Nanobody design against a Hyphomicrobiales sulfurtransferase

The target is a sulfurtransferase from Hyphomicrobiales, or possibly one domain of it. The site combines a helix near its N-terminus with a short helix and loops near its C-terminus.

Target sequence: MHADELTPEQAWHALVDRPSARLVDVRTEPEWLYVGEPDIAGTSKPLLKICWHVFPTMTVNEGFIDQLRASASPDDMLLFLCRSGGRSLAAARAAAAAGYRHAYSIAGGFEGPVDERGHRSTREGWKFAGLPWKQP

Starting nanobody: QVQLVESGGGLVQAGGTLKLSCAASGSISGIRYMAWYRQAPGKQRELVASIFISGRIFYADSVKGRFTISKDNAENTLYLRMNSLKPEDTAVYYCKANIPGRRGSAEYWGQGTQVTVSS

Here is the predicted structure of the unmutated complex.
């Protein structure tokens, strides 16, 4: 199975228009708690939170696929989100290998890559695109 | 804060054309996403068209090919040109803008403009 990439804009459009689209945040719990998260309440869909790396060891979550199966069907359109695109690509590839036919990584992730000044969300990502988000 | 004021609504015959405007004023430099939504009586508000800071544009399937969203950055005005109007396009049309905030996105809405399409 091959995983594809979508832009944050494409992922948002899919979430709004497609009943089978699911947003899967594969960041760690400290990131959800202290960085904030996408706000998809307007889509009437839950944000699925399934870490790719387990905090604090930062090893790959051996239960990732089992947790995904508990939350989503193989026919769902899975949109994986991480900080800047790396973990979400790995997660999408793992889902595709496990039989999820519509697995996508969101390019640029939630915060986007660091620019020359050490800032994020200046060039790409969910926040840069102006999509809804919140921080506790 | 941001103020959004819609105009250009009205009564039009089926097959007709209208152009809606949404003038943005106030603290507008942070706007990264603007959209048109509509709400018909007894229905939920639905997305019609959106434009992102990247320049990407998206349309709902029900209006694709008939409606055109555009933005004049010099005038800070969002437009919706509606061609081939149908009675089912009858709704209050709302302008929306999103701005990044310290604790999340800030959403701003206009008061809406009525579009009525008679058969």
């Amino acid at each position: 199975m091959h995983a594809d990439e979508l832009t944050p804009e494409q992922a948002w459009h899919a979430l709004v228009d497609r009943p089978s689209a699911r947003l899967v945040d594969v960041r760690t719990e400290p990131e959800w708690l202290y960085v904030g998260e996408p706000d998809i309440a307007g889509t009437s869909k839950p944000l699925l939170k399934i870490c790719w790396h387990v905090f604090p060891t930062m090893t790959v979550n051996e239960g990732f696929i089992d947790q995904l199966r508990a939350s989503a069907s193989p026919d769902d359109m899975l949109l994986f989100l991480c900080r800047s695109g790396g973990r979400s690509l790995a997660a999408a590839r793992a889902a595709a290998a496990a039989g999820y036919r519509h697995a996508y990584s969101i390019a640029g992730g939630f915060e986007g890559p660091v620019d020359e000044r050490g800032h994020r969300s200046t060039r790409e990502g969910w926040k840069f695109a102006g999509l809804p988000w919140k921080q506790p | 804060q941001v103020q959004l004021v819609e105009s250009g609504g009205g009564l039009v015959q089926a097959g007709g054309t209208l152009k809606l405007s949404c003038a943005a004023s106030g603290s507008i430099s942070g706007i990264r996403y603007m959209a048109w939504y509509r709400q018909a009586p007894g229905k939920q508000r639905e997305l019609v068209a959106s434009i992102f800071i990247s320049g990407r544009i998206f349309y709902a399937d029900s209006v694709k090919g008939r409606f055109t969203i555009s933005k004049d950055n010099a005038e800070n005005t969002l437009y919706l040109r509606m061609n081939s109007l149908k009675p089912e396009d009858t709704a209050v049309y709302y302008c929306k803008a999103n701005i990044p905030g310290r604790r999340g996105s800030a959403e701003y809405w206009g008061q809406g403009t009525q579009v009525t399409v008679s058969s």

Residues are numbered sequentially along each chain, not by an antibody scheme. Nothing here has been tested at the bench: all structures and effects on binding are computed. Each step makes one substitution in the binder and is compared with the best design so far, initially the starting nanobody.

1. Q: What happens with Arg103→Gly in CDR3?

A: The variant comes out far behind in the prediction. Arg103 forms a backbone-to-backbone hydrogen bond with the target's Gln135. Glycine could in principle do the same, yet the model finds no reliable binding arrangement. Added loop flexibility is one possible cause, and arginine stays.

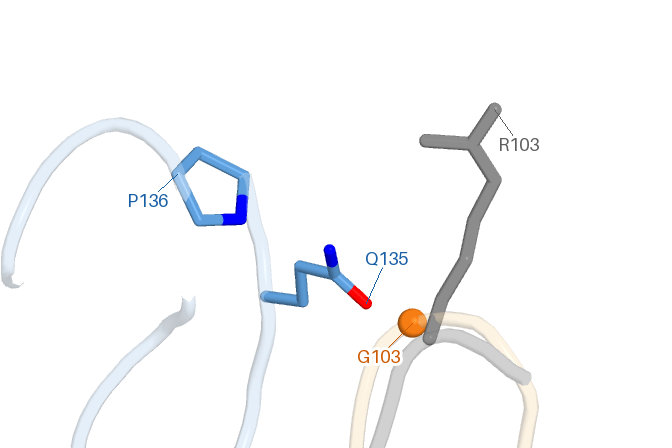
Close-up of Arg103→Gly, with the old side chain in gray, the new residue in orange and the target's Gln135 and Pro136 in blue. Throughout, dashed lines are the polar contacts of just the one model drawn; a bond that most other predictions lack is treated as absent in the text.

2. Q: And Arg103→Gln, at the same position?

A: It also scores far below the start, with no dependable placement. Glutamine is long, polar and less permissive of backbone motion than glycine, so flexibility cannot explain both results. Arginine's charge or reach may matter, though its backbone bond to the target's Gln135 does not show how.

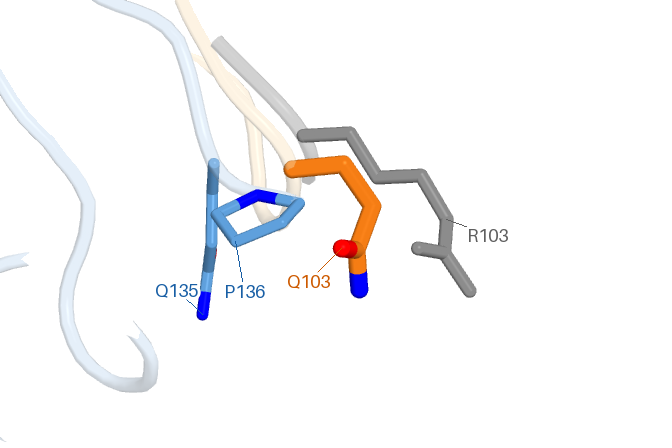
Close-up of Arg103→Gln with the target's Gln135 and Pro136.

3. Q: What does Ser105→Thr do in CDR3?

A: The modelled interface improves. Threonine keeps serine's hydrogen bonds to the backbone of the target's Leu131 and Trp133, gives up a further bond to Trp133, and packs against Pro132. The binder's Phe52 also reaches the target's His13. The extra methyl group probably adds nonpolar contact while leaving the hydroxyl available. Thr105 is carried forward.

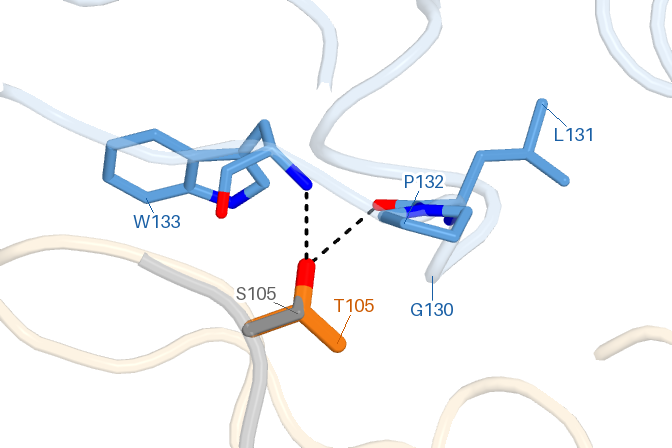
Close-up of Ser105→Thr with the target's Gly130, Leu131, Pro132 and Trp133.

4. Q: How does Ser54→Thr fare in CDR2?

A: The prediction is essentially unchanged. Both residues hydrogen-bond to the target's Glu9, and threonine also touches Phe128. The target's His13 gains a bond to the backbone of the binder's Tyr59 but loses contact with the binder's Phe52. These shifts may cancel, and serine stays.

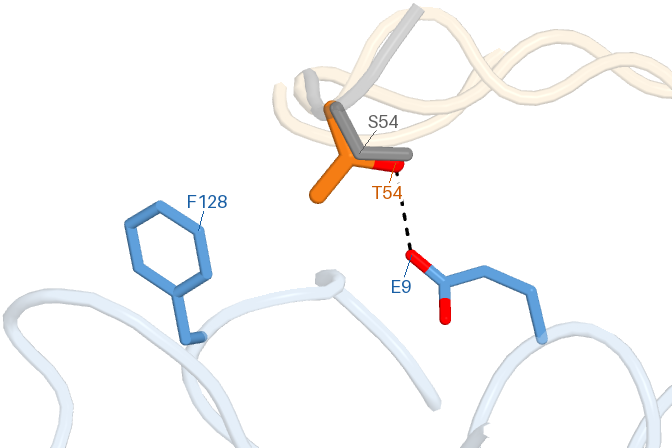
Close-up of Ser54→Thr with the target's Glu9 and Phe128.

5. Q: What follows from Phe52→Ala in CDR2?

A: This substitution is predicted to boost binding. Phenylalanine lies against the target's Glu9, His13, Ala129 and Leu131, whereas alanine touches only Glu9, and the binder's Arg32 loses its hold on the target's Phe128. In exchange, the binder's Tyr33, Arg102 and Thr105 gain contacts with the target's Leu131, Gln135 and Trp133, respectively. Removing the ring may let the other loops settle more closely. Ala52 is kept.

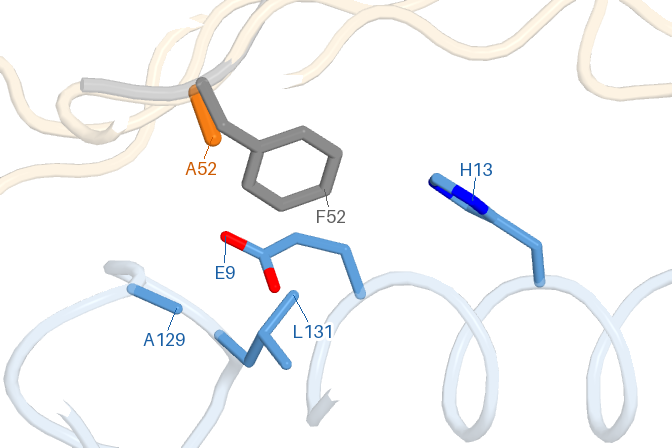
Close-up of Phe52→Ala with the target's Glu9, His13, Ala129 and Leu131.

6. Q: What is the effect of Arg32→Asn in CDR1?

A: The design scores far below the best so far. Arginine rests against the target's Gly130, and with asparagine the model cannot place the binder convincingly. The shorter, neutral side chain may lack the necessary reach or charge. Arg32 remains.

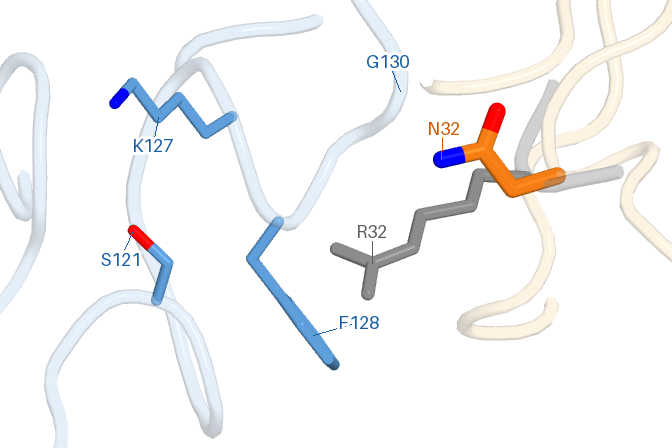
Close-up of Arg32→Asn with the target's Ser121, Lys127, Phe128 and Gly130.

7. Q: How does Ser54→Thr fare with Ala52 in place?

A: This time it comes out ahead in the prediction. The hydrogen bond to the target's Glu9 persists, and threonine packs against both Phe128 and Ala129. Phe52 used to touch that same target alanine, so its removal plausibly makes room for the methyl group. A substitution's value can depend on its neighbours. Thr54 is adopted.

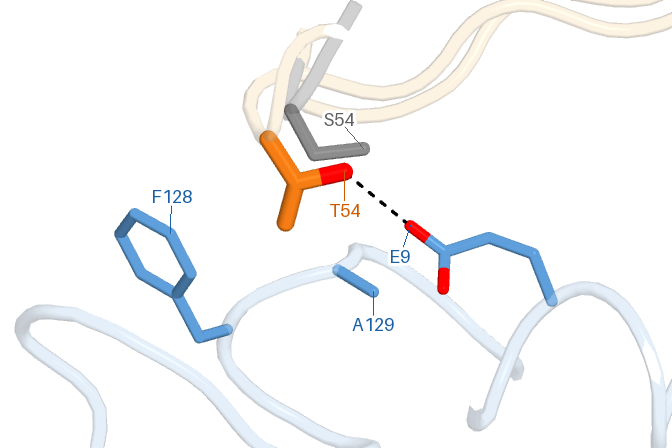
Close-up of Ser54→Thr with the target's Glu9, Phe128 and Ala129.

8. Q: What about Arg56→Lys in CDR2?

A: The modelled interface deteriorates. Arginine packs against the target's Thr7 and Glu9 and forms a salt bridge with Glu9; lysine retains only the Glu9 packing. The binder's Leu47 gains the target's Val16, while the binder's Phe58 loses the target's Gln10. Positive charge alone seems insufficient, perhaps because arginine's longer, forked end meets the carboxylate better. Arginine stays.

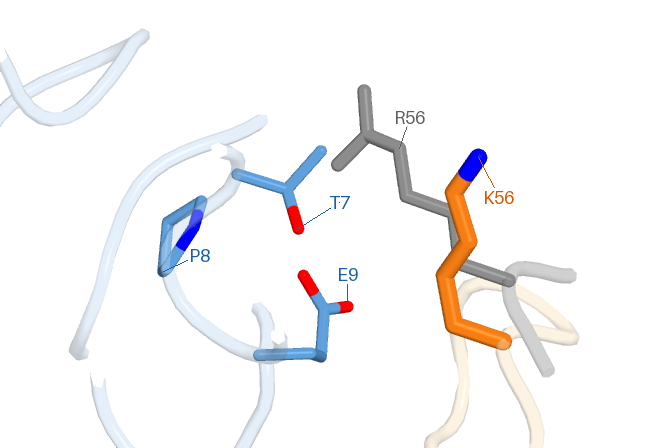
Close-up of Arg56→Lys with the target's Thr7, Pro8 and Glu9.

9. Q: Where does Asn98→Thr, in CDR3, leave the design?

A: It falls far behind in the prediction. Both residues hydrogen-bond to the backbone of the target's Gly130, so the contacts do not explain the drop. Threonine's branching close to the backbone might strain the loop, but that is conjecture. Asn98 is retained.

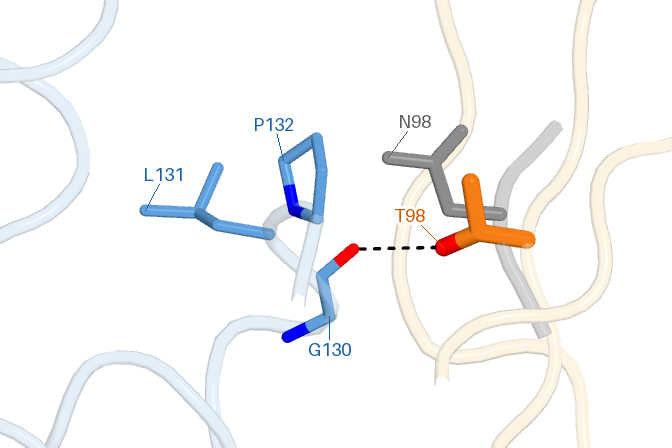
Close-up of Asn98→Thr with the target's Gly130, Leu131 and Pro132.

10. Q: What does Gly101→Trp do in CDR3?

A: It is predicted to diminish binding. Like glycine, tryptophan only grazes the target's Trp133, and the binder's Phe58 loses contact with the target's Gln10. The large ring finds no real partner and may restrict a loop that benefits from glycine's freedom. Glycine stays.

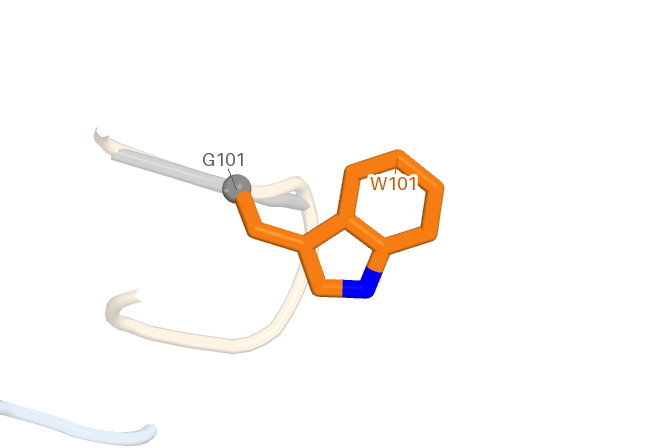
Close-up of Gly101→Trp, with no target residue near enough to be drawn.

11. Q: How does Arg56→Leu compare in CDR2?

A: It scores far below the best design so far. Leucine still touches the target's Glu9, but the salt bridge and the Thr7 contact vanish. The binder's Arg32 gains a bond to the target's Phe128 backbone, while the binder's Arg102 loses its bond to the target's Gln135. Unlike lysine, leucine offers the glutamate no countercharge, which may explain the larger drop. Arg56 stays.

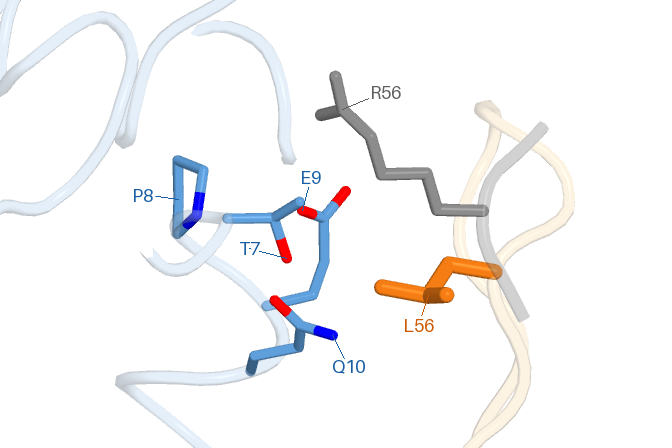
Close-up of Arg56→Leu with the target's Thr7, Pro8, Glu9 and Gln10.

12. Q: What comes of Ile53→Leu in CDR2?

A: The modelled interface deteriorates sharply. Isoleucine packs against the target's Phe128, whereas leucine finds no lasting contact. The binder's Thr54 loses its hydrogen bond to the target's Glu9, and the binder's Arg56 its packing there, although the binder's Leu47 gains the target's Val16. Since the two side chains are isomers, shape is the likely issue. Isoleucine remains.

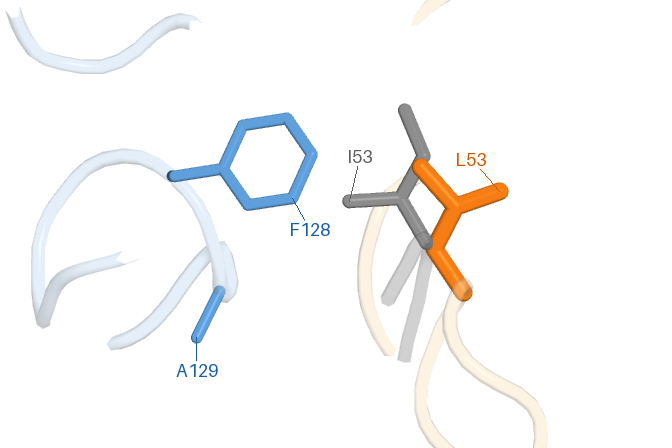
Close-up of Ile53→Leu with the target's Phe128 and Ala129.

13. Q: What happens with Phe58→Leu in CDR2?

A: Leucine comes out ahead in the prediction. It keeps phenylalanine's packing against the target's Gln10 and His13 and adds Glu9. Elsewhere, the binder's Tyr37 hydrogen-bonds to the target's Trp12, and the binder's Leu47 and Glu107 meet the target's Val16 and Pro132, respectively. A smaller side chain probably lets the target's first helix sit closer to the framework. Leu58 is carried forward.

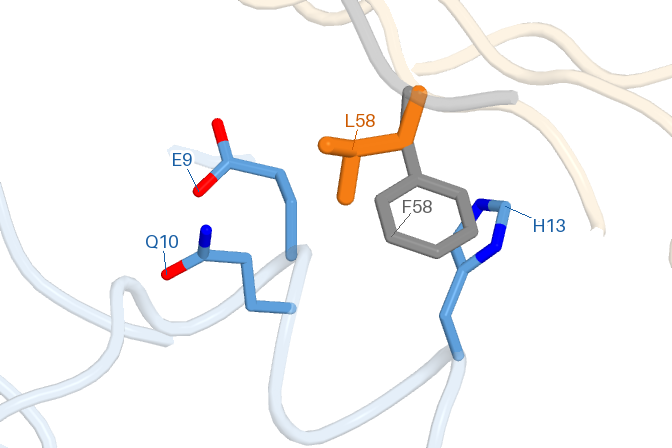
Close-up of Phe58→Leu with the target's Glu9, Gln10 and His13.

14. Q: What does the reversal Thr105→Ser do in CDR3?

A: The model predicts that it diminishes binding. Serine touches the target's Pro132 and Trp133 and keeps the bonds to the Trp133 backbone, but loses the further Trp133 bond and the one to Leu131. The binder's Tyr37 and Glu107 also release the target's Trp12 and Pro132. Since serine can touch Pro132 too, threonine's methyl group may matter chiefly by orienting the hydroxyl. Thr105 stays.

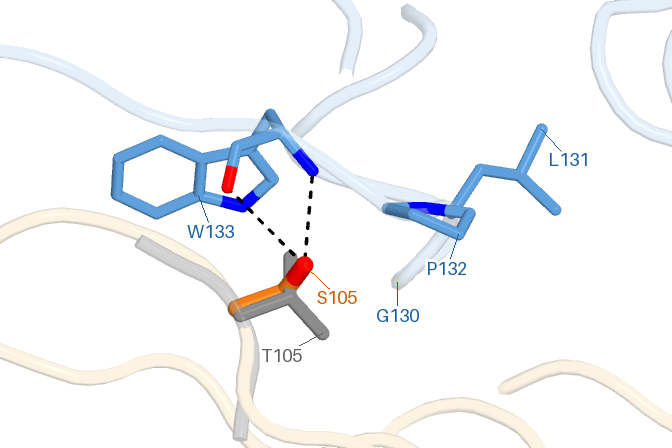
Close-up of Thr105→Ser with the target's Gly130, Leu131, Pro132 and Trp133.

15. Q: And Leu58→Tyr in CDR2?

A: Tyrosine scores below leucine. It keeps contact with the target's His13 and hydrogen-bonds to Asp17, but gives up Glu9 and Gln10. The binder's Tyr33 gains a bond to the target's His13, while the binder's Tyr37 and Glu107 lose the contacts gained in step 13. As with phenylalanine, a ring seems to fit this helix less well, even with new hydrogen bonds. Leucine remains.

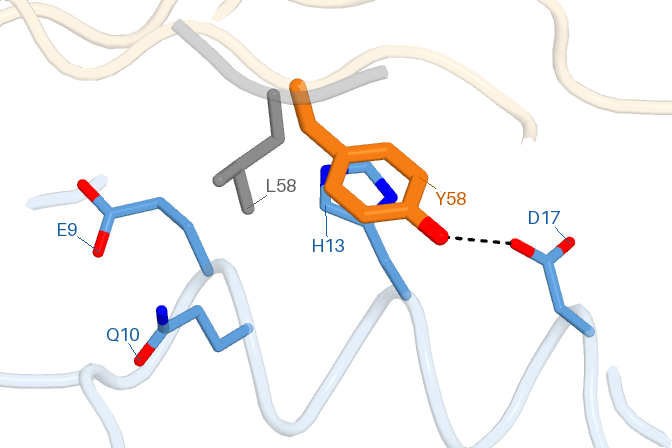
Close-up of Leu58→Tyr with the target's Glu9, Gln10, His13 and Asp17.

16. Q: What is the result of Tyr33→Thr in CDR1?

A: Predicted binding is greatly diminished. Tyrosine covers the target's Gly130 and Leu131, and with threonine no trustworthy arrangement emerges. A flat ring suits the exposed backbone around a glycine, which a short side chain probably cannot cover. Tyr33 is retained.

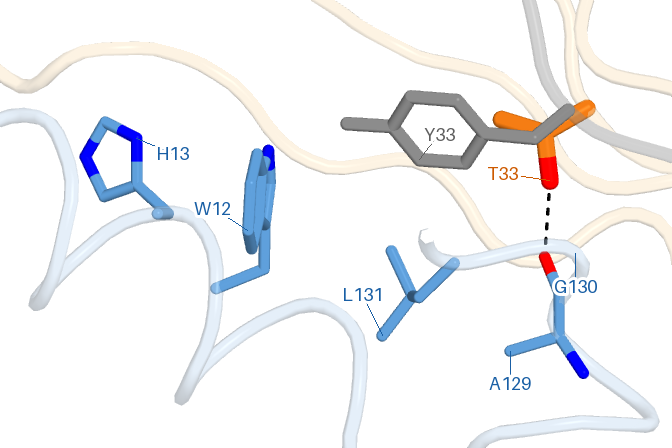
Close-up of Tyr33→Thr with the target's Trp12, His13, Ala129, Gly130 and Leu131.

17. Q: How does Arg32→Asn fare in CDR1 of the current design?

A: Again it comes out far behind in the prediction. Arginine now lies against the target's Phe128 and Gly130, while asparagine holds no consistent contact. The binder's Ile53, Thr54 and Thr105 lose contacts with the target's Phe128, Ala129 and Leu131, respectively. New packing by the binder's Asn98 and Glu107, on the target's Pro132 and Trp12, does not compensate. Arginine's long side chain may steady this edge of the interface, and it stays.

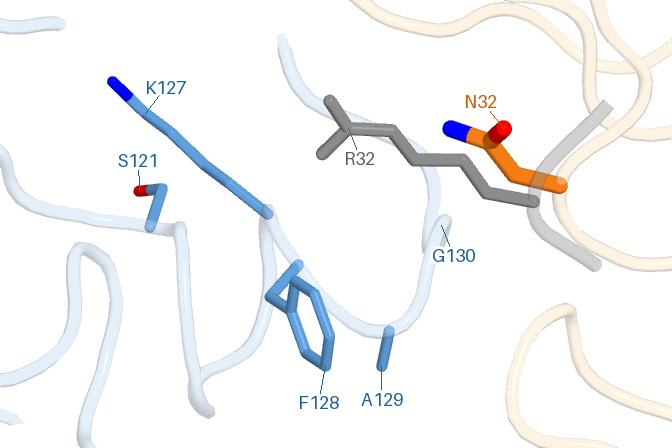
Close-up of Arg32→Asn with the target's Ser121, Lys127, Phe128, Ala129 and Gly130.

The best design overall comes from step 13 and combines Phe52→Ala, Ser54→Thr, Phe58→Leu and Ser105→Thr. It scores far above the start, and its interface is predicted with confidence.

Final nanobody: QVQLVESGGGLVQAGGTLKLSCAASGSISGIRYMAWYRQAPGKQRELVASIAITGRILYADSVKGRFTISKDNAENTLYLRMNSLKPEDTAVYYCKANIPGRRGTAEYWGQGTQVTVSS

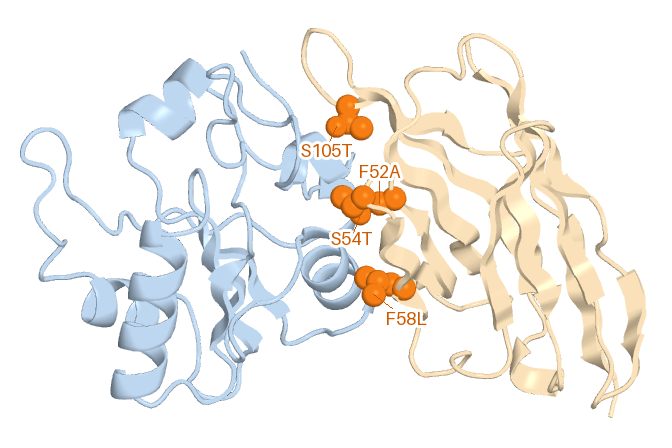
The whole final complex, with the target in pale blue, the binder in pale orange and the side chains that differ from the start as orange spheres.

What does this target want from a binder? Along its first helix, the predictions favor arginine at binder position 56 and threonine at 54 to engage the target's Glu9, with a small alanine at 52 and leucine at 58. Framework residues Tyr37, Leu47 and Ser50 complete the modelled contact with that helix. Over the target's Phe128 to Leu131, the predictions favor a long arginine at 32, a tyrosine ring at 33 and isoleucine's shape at 53. In CDR3 they favor Asn98, Arg103 and Thr105, which hydrogen-bond to the target's backbone from Gly130 to Gln135.

The predictions argue against aromatic rings at binder positions 52, 58 and 101, and against shortening the side chains at 32, 33, 56 or 103. They also warn that similar-looking replacements, such as leucine for Ile53 or lysine for Arg56, can undo a close fit.